User: The target is a Cthe-2314-like HEPN domain-containing protein: MSNNKTPIIYDFDPRNLPAEYLHAIGLVTAACAQTESVLQDLIGALLEIDNAKTIALTTHMSFPLKNDILRTLAEIEAPDIKELDKLDELLDAVKQALDKRNTIVHNAFAIHPDTREVFSLRAKARGSLQYDLKKIPVQEIEHDAATIYQAGVDIMSFMISRGLSPQLRTTPLRGSVKRGVKARKERNDT

The starting design is a 64-residue minibinder: MTEEEIEERREMLAVLLRWKSKLENVLRVFEANPGASPEVIEKVEGKLRRIEDEIAQVEAELAS

Predicted complex (target, then binder):
Amino acid sequence: MSNNKTPIIYDFDPRNLPAEYLHAIGLVTAACAQTESVLQDLIGALLEIDNAKTIALTTHMSFPLKNDILRTLAEIEAPDIKELDKLDELLDAVKQALDKRNTIVHNAFAIHPDTREVFSLRAKARGSLQYDLKKIPVQEIEHDAATIYQAGVDIMSFMISRGLSPQLRTTPLRGSVKRGVKARKERNDT
Amino acid sequence: MTEEEIEERREMLAVLLRWKSKLENVLRVFEANPGASPEVIEKVEGKLRRIEDEIAQVEAELAS
């Protein structure tokens, strides 16, 4: 009978991941690229610049920077408080979705040597650096990819329905300022 | 002006000053970015000028 104190030596070779895990991770990567592209399009639409200038401007921007720029431009340009709140909700969903991508793509996968179950390796800082293994079913990765994709689709749908395409949009500034005053009051009341 | 109208103008000024500060930050980010073309910089500068003009107008209304 084996000694139950024998240490478990996990397999970290990604070539040994089951094909369905590699496929799901690929879906996450592809969904993130598409959602990032939609964020670029939204920046270009709000700045009223063409696609080439948008790509040149945004291609090396982090998501936090894109998010800050988007929220600033939207607050100034959004037609009313419901539109601003909707866009804020959509950007929050993108942030949450990209946080899931970071967990999946930036943590190593460990494969149990006997059961072949797949775990995600997390580093924890609790006064010292520690590692934790969380079992991760492939369905969780697939669901995360779908969530990431849907967050991008929801932004694209918002853009189309509100006319936030590359067309020139102008709002009288005095009206936008009054909307901004009203939006701040309504948020404080919530 | 009535007291209500004065308070409205002060609230508008607060919003405009906040927007000016945020756009100034965006402009600094774009100016440091080699991918930001002169047209892109001008788009932000144009938005900033509109806000500055409105600040001046609201300030004039409060001063009269």

Where does it sit?

Reply: Its two helices and connecting loop cover a hydrophobic target surface, running from Leu47, Leu57, Met61 and Ile69 past Ile76 to Val177 and Val181. Charged target residues, including Glu75, Glu77 and Arg184, border it. All structures and outcomes here are model predictions, untested by experiment.

User: What does the first step, Val15Leu + Lys22His + Lys43Gly, do?

Reply: In the binder's first helix, Val15 touches target Val177 and Val181, and Lys22 pairs with target Glu75. In the second, Lys43 rests against target Glu48 and Ile49. Together the changes are predicted to diminish binding sharply, leaving no reliable pose. Crowding, a lost salt bridge or a helix loosened by glycine could each contribute. The starting design remains the reference, the best so far, on which each step builds.

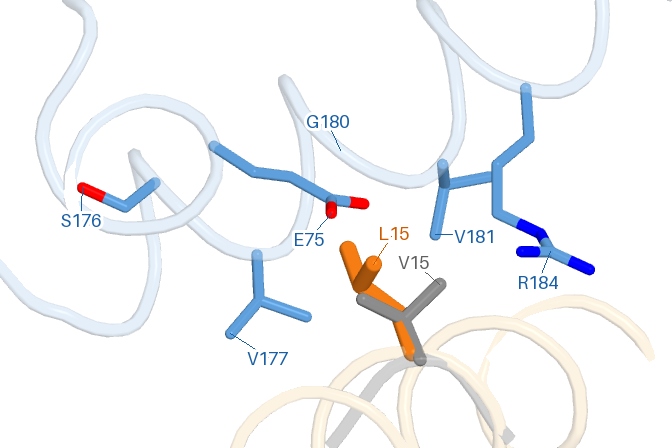
Val15Leu is overlaid on the earlier pose near target Val177 and Val181, with the old side chain gray, the new orange and the target blue. These views use one predicted model apiece and draw its polar contacts as dashes; some don't hold up in repeat predictions, and the text doesn't count them.

User: And Phe30Trp + Asn33Trp + Gly35Leu?

Reply: First-helix Phe30 nestles among target Leu47, Leu57, Met61 and Ile69. In the loop, Asn33 hydrogen-bonds to the target's Leu57 backbone, while Gly35 grazes Ala56 and Leu57. This combination is predicted to diminish binding greatly, and no dependable pose emerges. The added bulk may not fit, though no single change can be blamed.

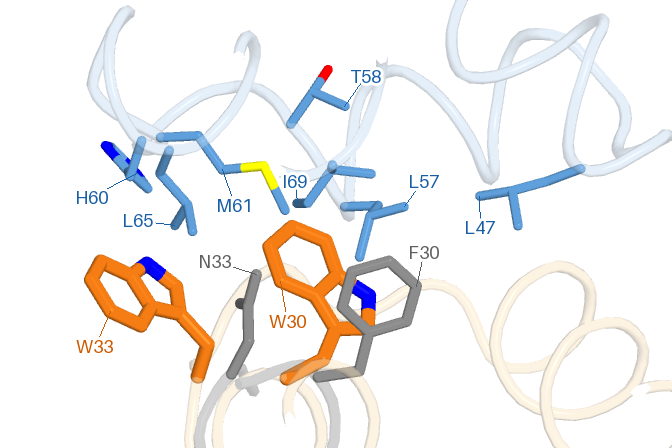
Phe30Trp and Asn33Trp are overlaid on the earlier pose beside target Leu47, Leu57, Met61 and Ile69.

User: What about Glu54Arg?

Reply: Second-helix Glu54 touches target Leu173 and forms a salt bridge with Arg174. Predicted binding is essentially unchanged, so the reference stays. Arg54 finds no lasting partner, which suggests the bridge is dispensable here.

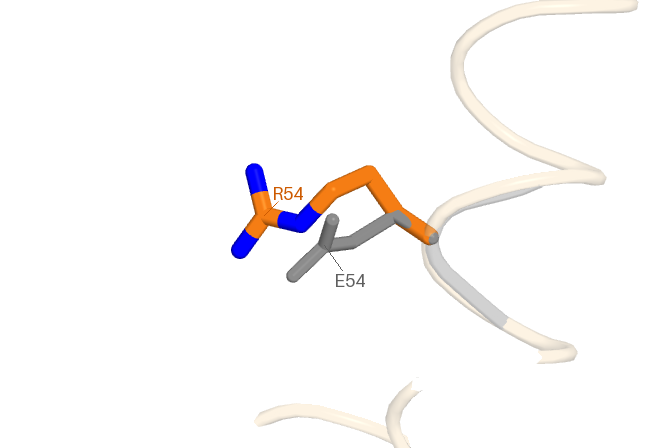
Glu54Arg is shown with the old binder overlaid on the new pose.

User: Arg18Glu?

Reply: First-helix Arg18 pairs with target Glu75 but lies near the positive Arg184. Reversing its charge is predicted to boost binding greatly, making this the reference. Glu18 bridges to target Arg184, which apparently outweighs having the negative Glu75 nearby.

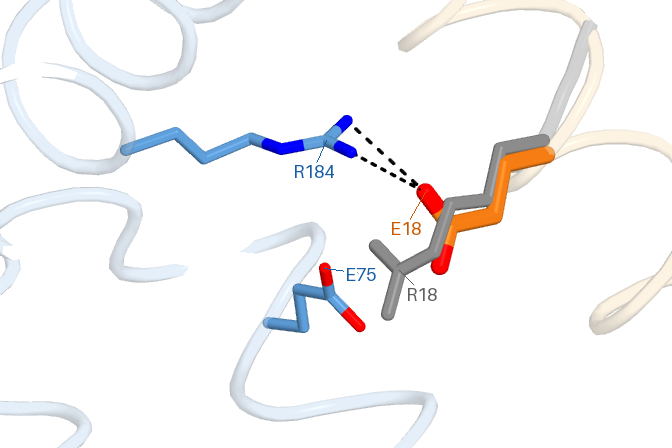
Arg18Glu appears with target Glu75 and Arg184.

User: How does Val29Asp fare?

Reply: Val29, late in the first helix, leans on target Leu65. Aspartate is predicted to diminish binding severely, with no trustworthy pose. A charge probably loses favorable contact with water against leucine and gains nothing in return.

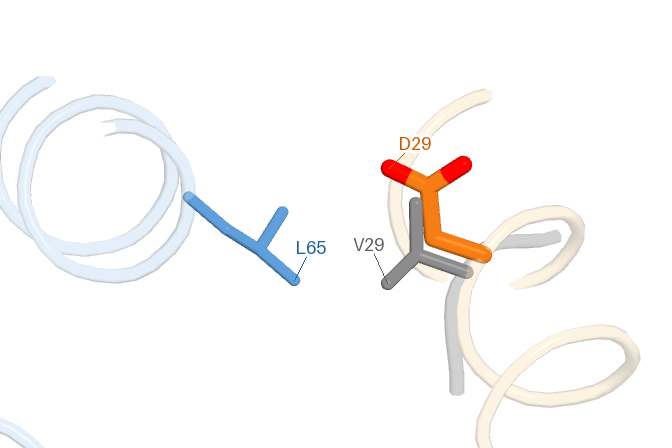
Val29Asp is overlaid on the earlier pose beside target Leu65.

User: And Ile51Val?

Reply: Second-helix Ile51 only brushes target Ile76 and Leu173. Shortening it is predicted to diminish binding steeply. Val51 still sits against Leu173, so the contacts do not explain the loss.

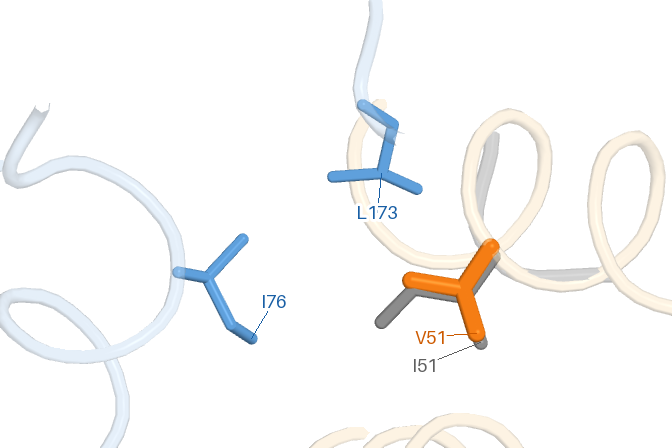
Ile51Val appears with target Ile76 and Leu173.

User: What does Glu54Tyr do?

Reply: Glu54 lies against target Leu173 and Arg174, pairing with the latter. Tyrosine is predicted to diminish binding. It touches both and adds Val177, but binder Met12 and Glu61 lose their contacts with Arg174. Since arginine is tolerated here in the starting design, disturbance by the ring seems likelier than a need for negative charge.

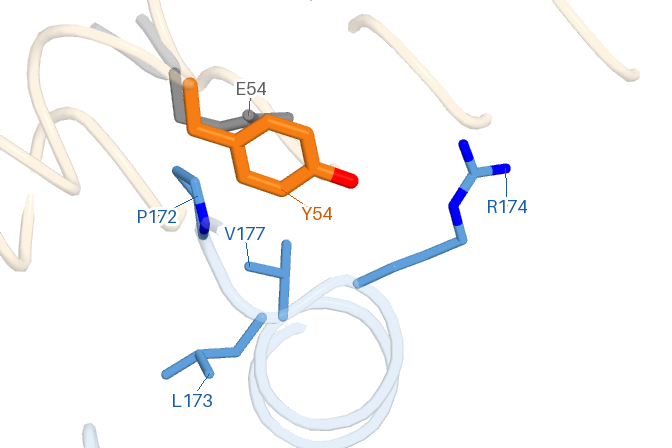
Glu54Tyr appears with target Leu173, Arg174 and Val177.

User: Phe30Arg?

Reply: Phe30 occupies the target's Leu47, Leu57, Met61 and Ile69 cluster. The change is predicted to diminish binding drastically, leaving no credible pose. A charged group presumably suits this oily patch poorly.

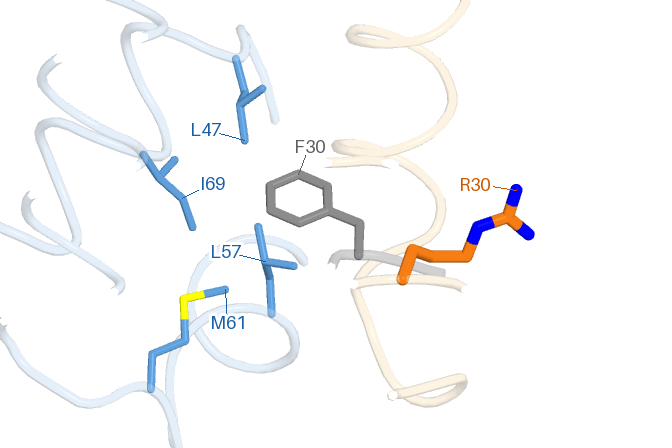
Phe30Arg is overlaid on the earlier pose among target Leu47, Leu57, Met61 and Ile69.

User: What about Met12Ser + Trp19Met + Val29Thr?

Reply: Along the first helix, Met12 touches target Arg174, Val177 and Lys178; Trp19 touches Glu75, Ile76 and Val177; and Val29 touches Leu65. The trio is predicted to boost binding and becomes the reference. Ser12 hydrogen-bonds to target Lys185, Met19 meets Ile76 and Val181, and Thr29, uncharged and shaped like valine, keeps Leu65. Binder Arg50 also gains a salt bridge to target Glu77. Smaller side chains may let the helices settle better, but the credit cannot be divided.

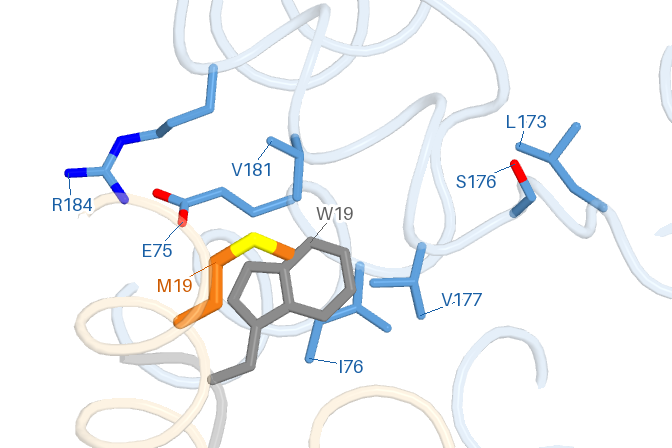
Trp19Met appears with target Glu75, Ile76, Val177 and Val181.

User: And Glu18His + Ser37Gln + Gln57Lys?

Reply: Glu18 pairs with target Arg184, while loop Ser37 and second-helix Gln57 skim target Lys53 and Lys178, respectively. This step is predicted to diminish binding greatly. Gln37 rests on Lys53, but His18 and Lys57 hold no steady contacts. The lost Arg184 bridge is a plausible cause, though this step does not isolate it.

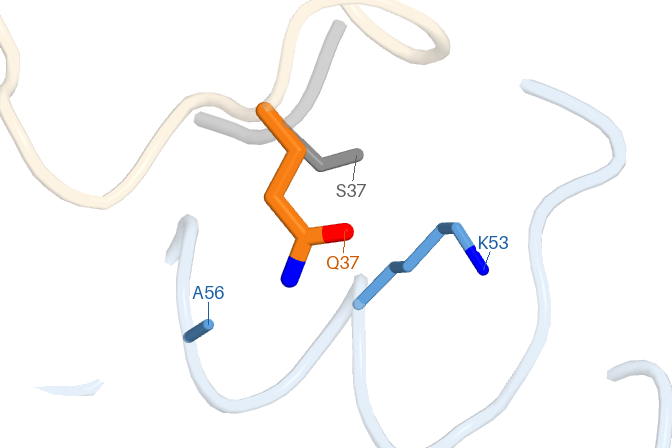
Ser37Gln appears with target Lys53 and Ala56.

User: Glu8Asn?

Reply: First-helix Glu8 just reaches target Lys185. Predicted binding stays about level, and the change is not kept. Asn8 hydrogen-bonds to Lys185, but such a peripheral bond may offer little over bonding to water.

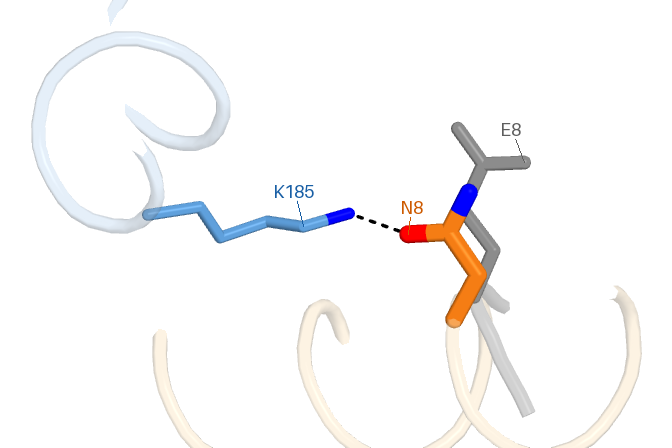
Glu8Asn appears with target Lys185.

User: How does Phe30Leu fare?

Reply: Phe30 still contacts target Leu47, Leu57, Met61 and Ile69. Leucine is predicted to diminish binding sharply. It loses Leu47 and only grazes the others, suggesting that hydrophobicity is insufficient without the ring's reach.

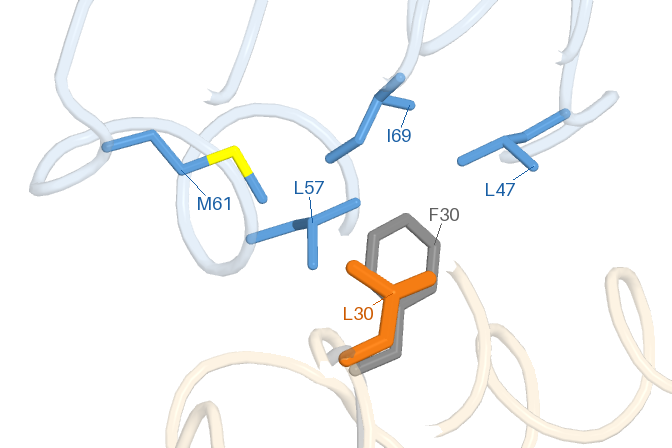
Phe30Leu appears with target Leu47, Leu57, Met61 and Ile69.

User: And Val26Lys + Phe30Tyr + Glu54Arg?

Reply: First-helix Val26 touches target Thr72, Phe30 fills its cluster, and Glu54 now lies against target Val177 and Lys178. The set is predicted to diminish binding severely, with no reliable pose. Burying lysine's charge or tyrosine's hydroxyl could be responsible, but their effects cannot be separated.

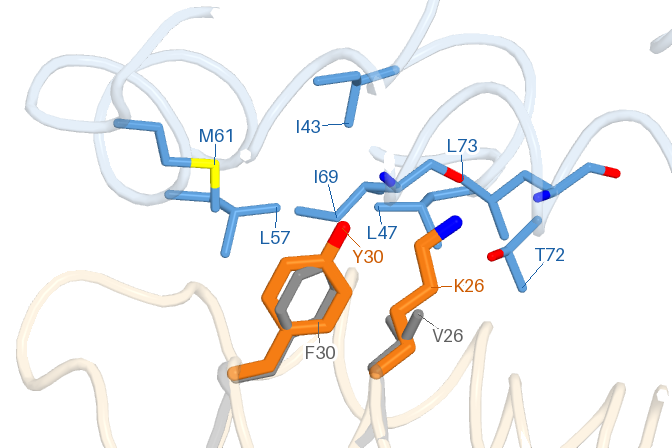
Phe30Tyr and Val26Lys are overlaid on the earlier pose near target Leu47, Leu57, Ile69 and Thr72.

User: What does Lys43Tyr do?

Reply: Lys43 lies along target Glu48 and Ile49. The swap is predicted to diminish binding. Tyr43 touches target Leu47 and hydrogen-bonds to Glu77, but the pose shifts. Binder Val40 loses target Leu57, and binder Lys47 loses its bond to the target's Leu46 backbone. Accommodating the ring seems to cost more than it gains.

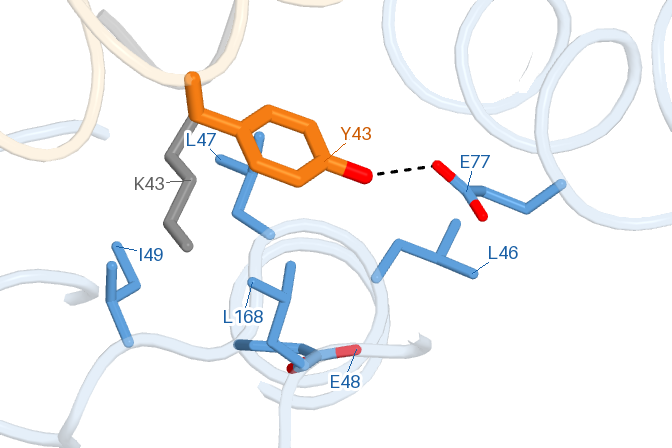
Lys43Tyr appears with target Leu47, Glu48, Ile49 and Glu77.

User: Met19Ile?

Reply: Met19 contacts target Ile76 and Val181. Isoleucine is predicted to boost binding and joins the reference. It keeps Ile76, while binder Glu11 regains a salt bridge with target Lys185. A compact, less flexible hydrophobic side chain may fit more easily here.

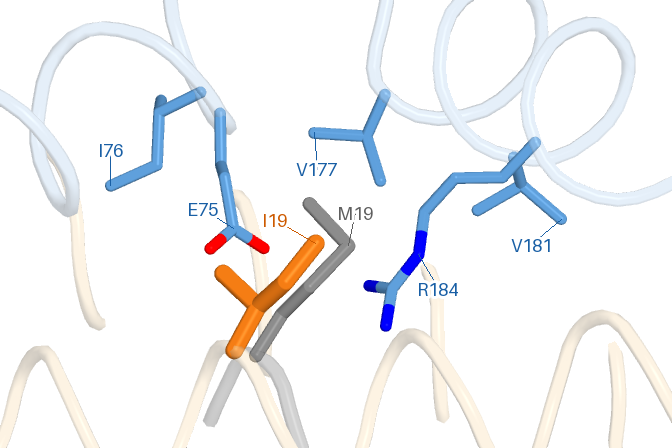
Met19Ile appears with target Ile76, Val177 and Val181.

User: What about Ile51Thr?

Reply: Ile51 lightly touches target Ile76 and Val177. Threonine is predicted to diminish binding and makes no persistent target contact. As with valine, the contacts explain little; isoleucine's bulk may support the binder's own helix packing.

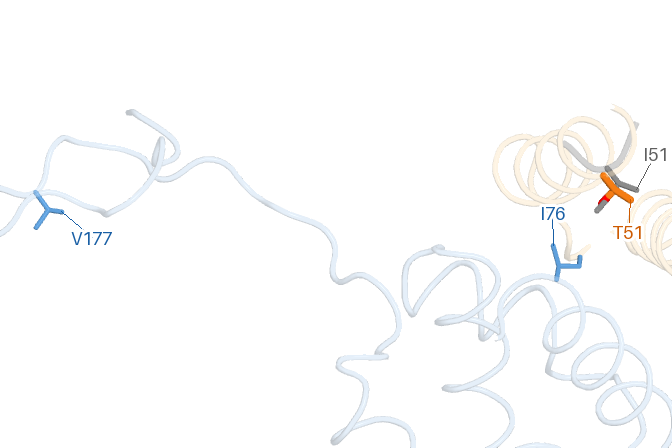
Ile51Thr appears with target Ile76 and Val177.

User: And Gly35Val?

Reply: Loop Gly35 shares a backbone hydrogen bond with target Leu57. Adding a side chain is predicted to diminish binding. Val35 loses that bond and merely brushes target Ala56 and Leu57. The close approach probably depends on glycine's small size or flexibility.

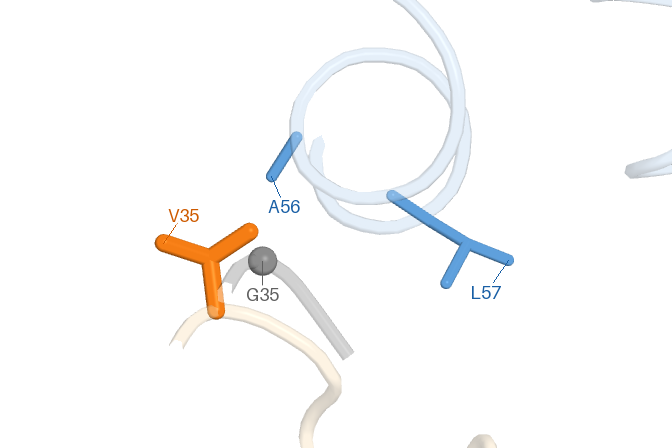
Gly35Val appears with target Ala56 and Leu57.

User: Which design comes out best, and what does this target want?

Reply: Met12Ser + Arg18Glu + Trp19Ile + Val29Thr is best, and is predicted to boost binding greatly over the start: MTEEEIEERRESLAVLLEIKSKLENVLRTFEANPGASPEVIEKVEGKLRRIEDEIAQVEAELAS

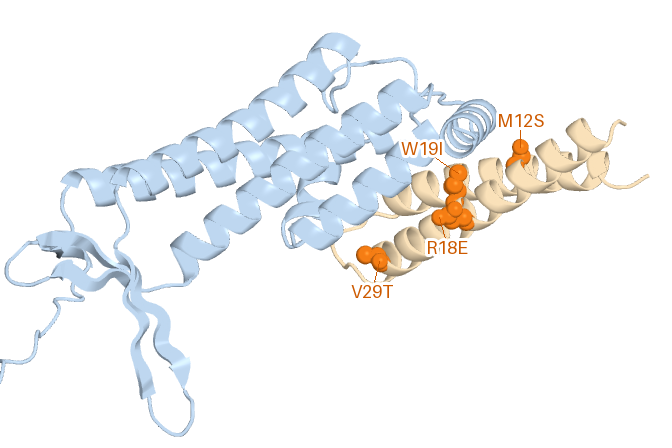
The final complex shows the target in pale blue, the binder in pale orange and the changed side chains as orange spheres.

The predictions favor phenylalanine at binder position 30, in the target's hydrophobic cluster, and glutamate at 18, facing target Arg184. They also favor a compact hydrophobic residue at 19 against target Ile76, an uncharged valine or threonine at 29, glycine at 35 and isoleucine at 51. Around these, binder Lys22, Glu39, Lys47 and Arg50 form modelled salt bridges, although no step isolates their value.

The predictions disfavor burying charge at 29 or 30, shrinking 30 or 51, adding bulk at 35, and placing tyrosine at 43 or 54, where new contacts come at the expense of existing ones.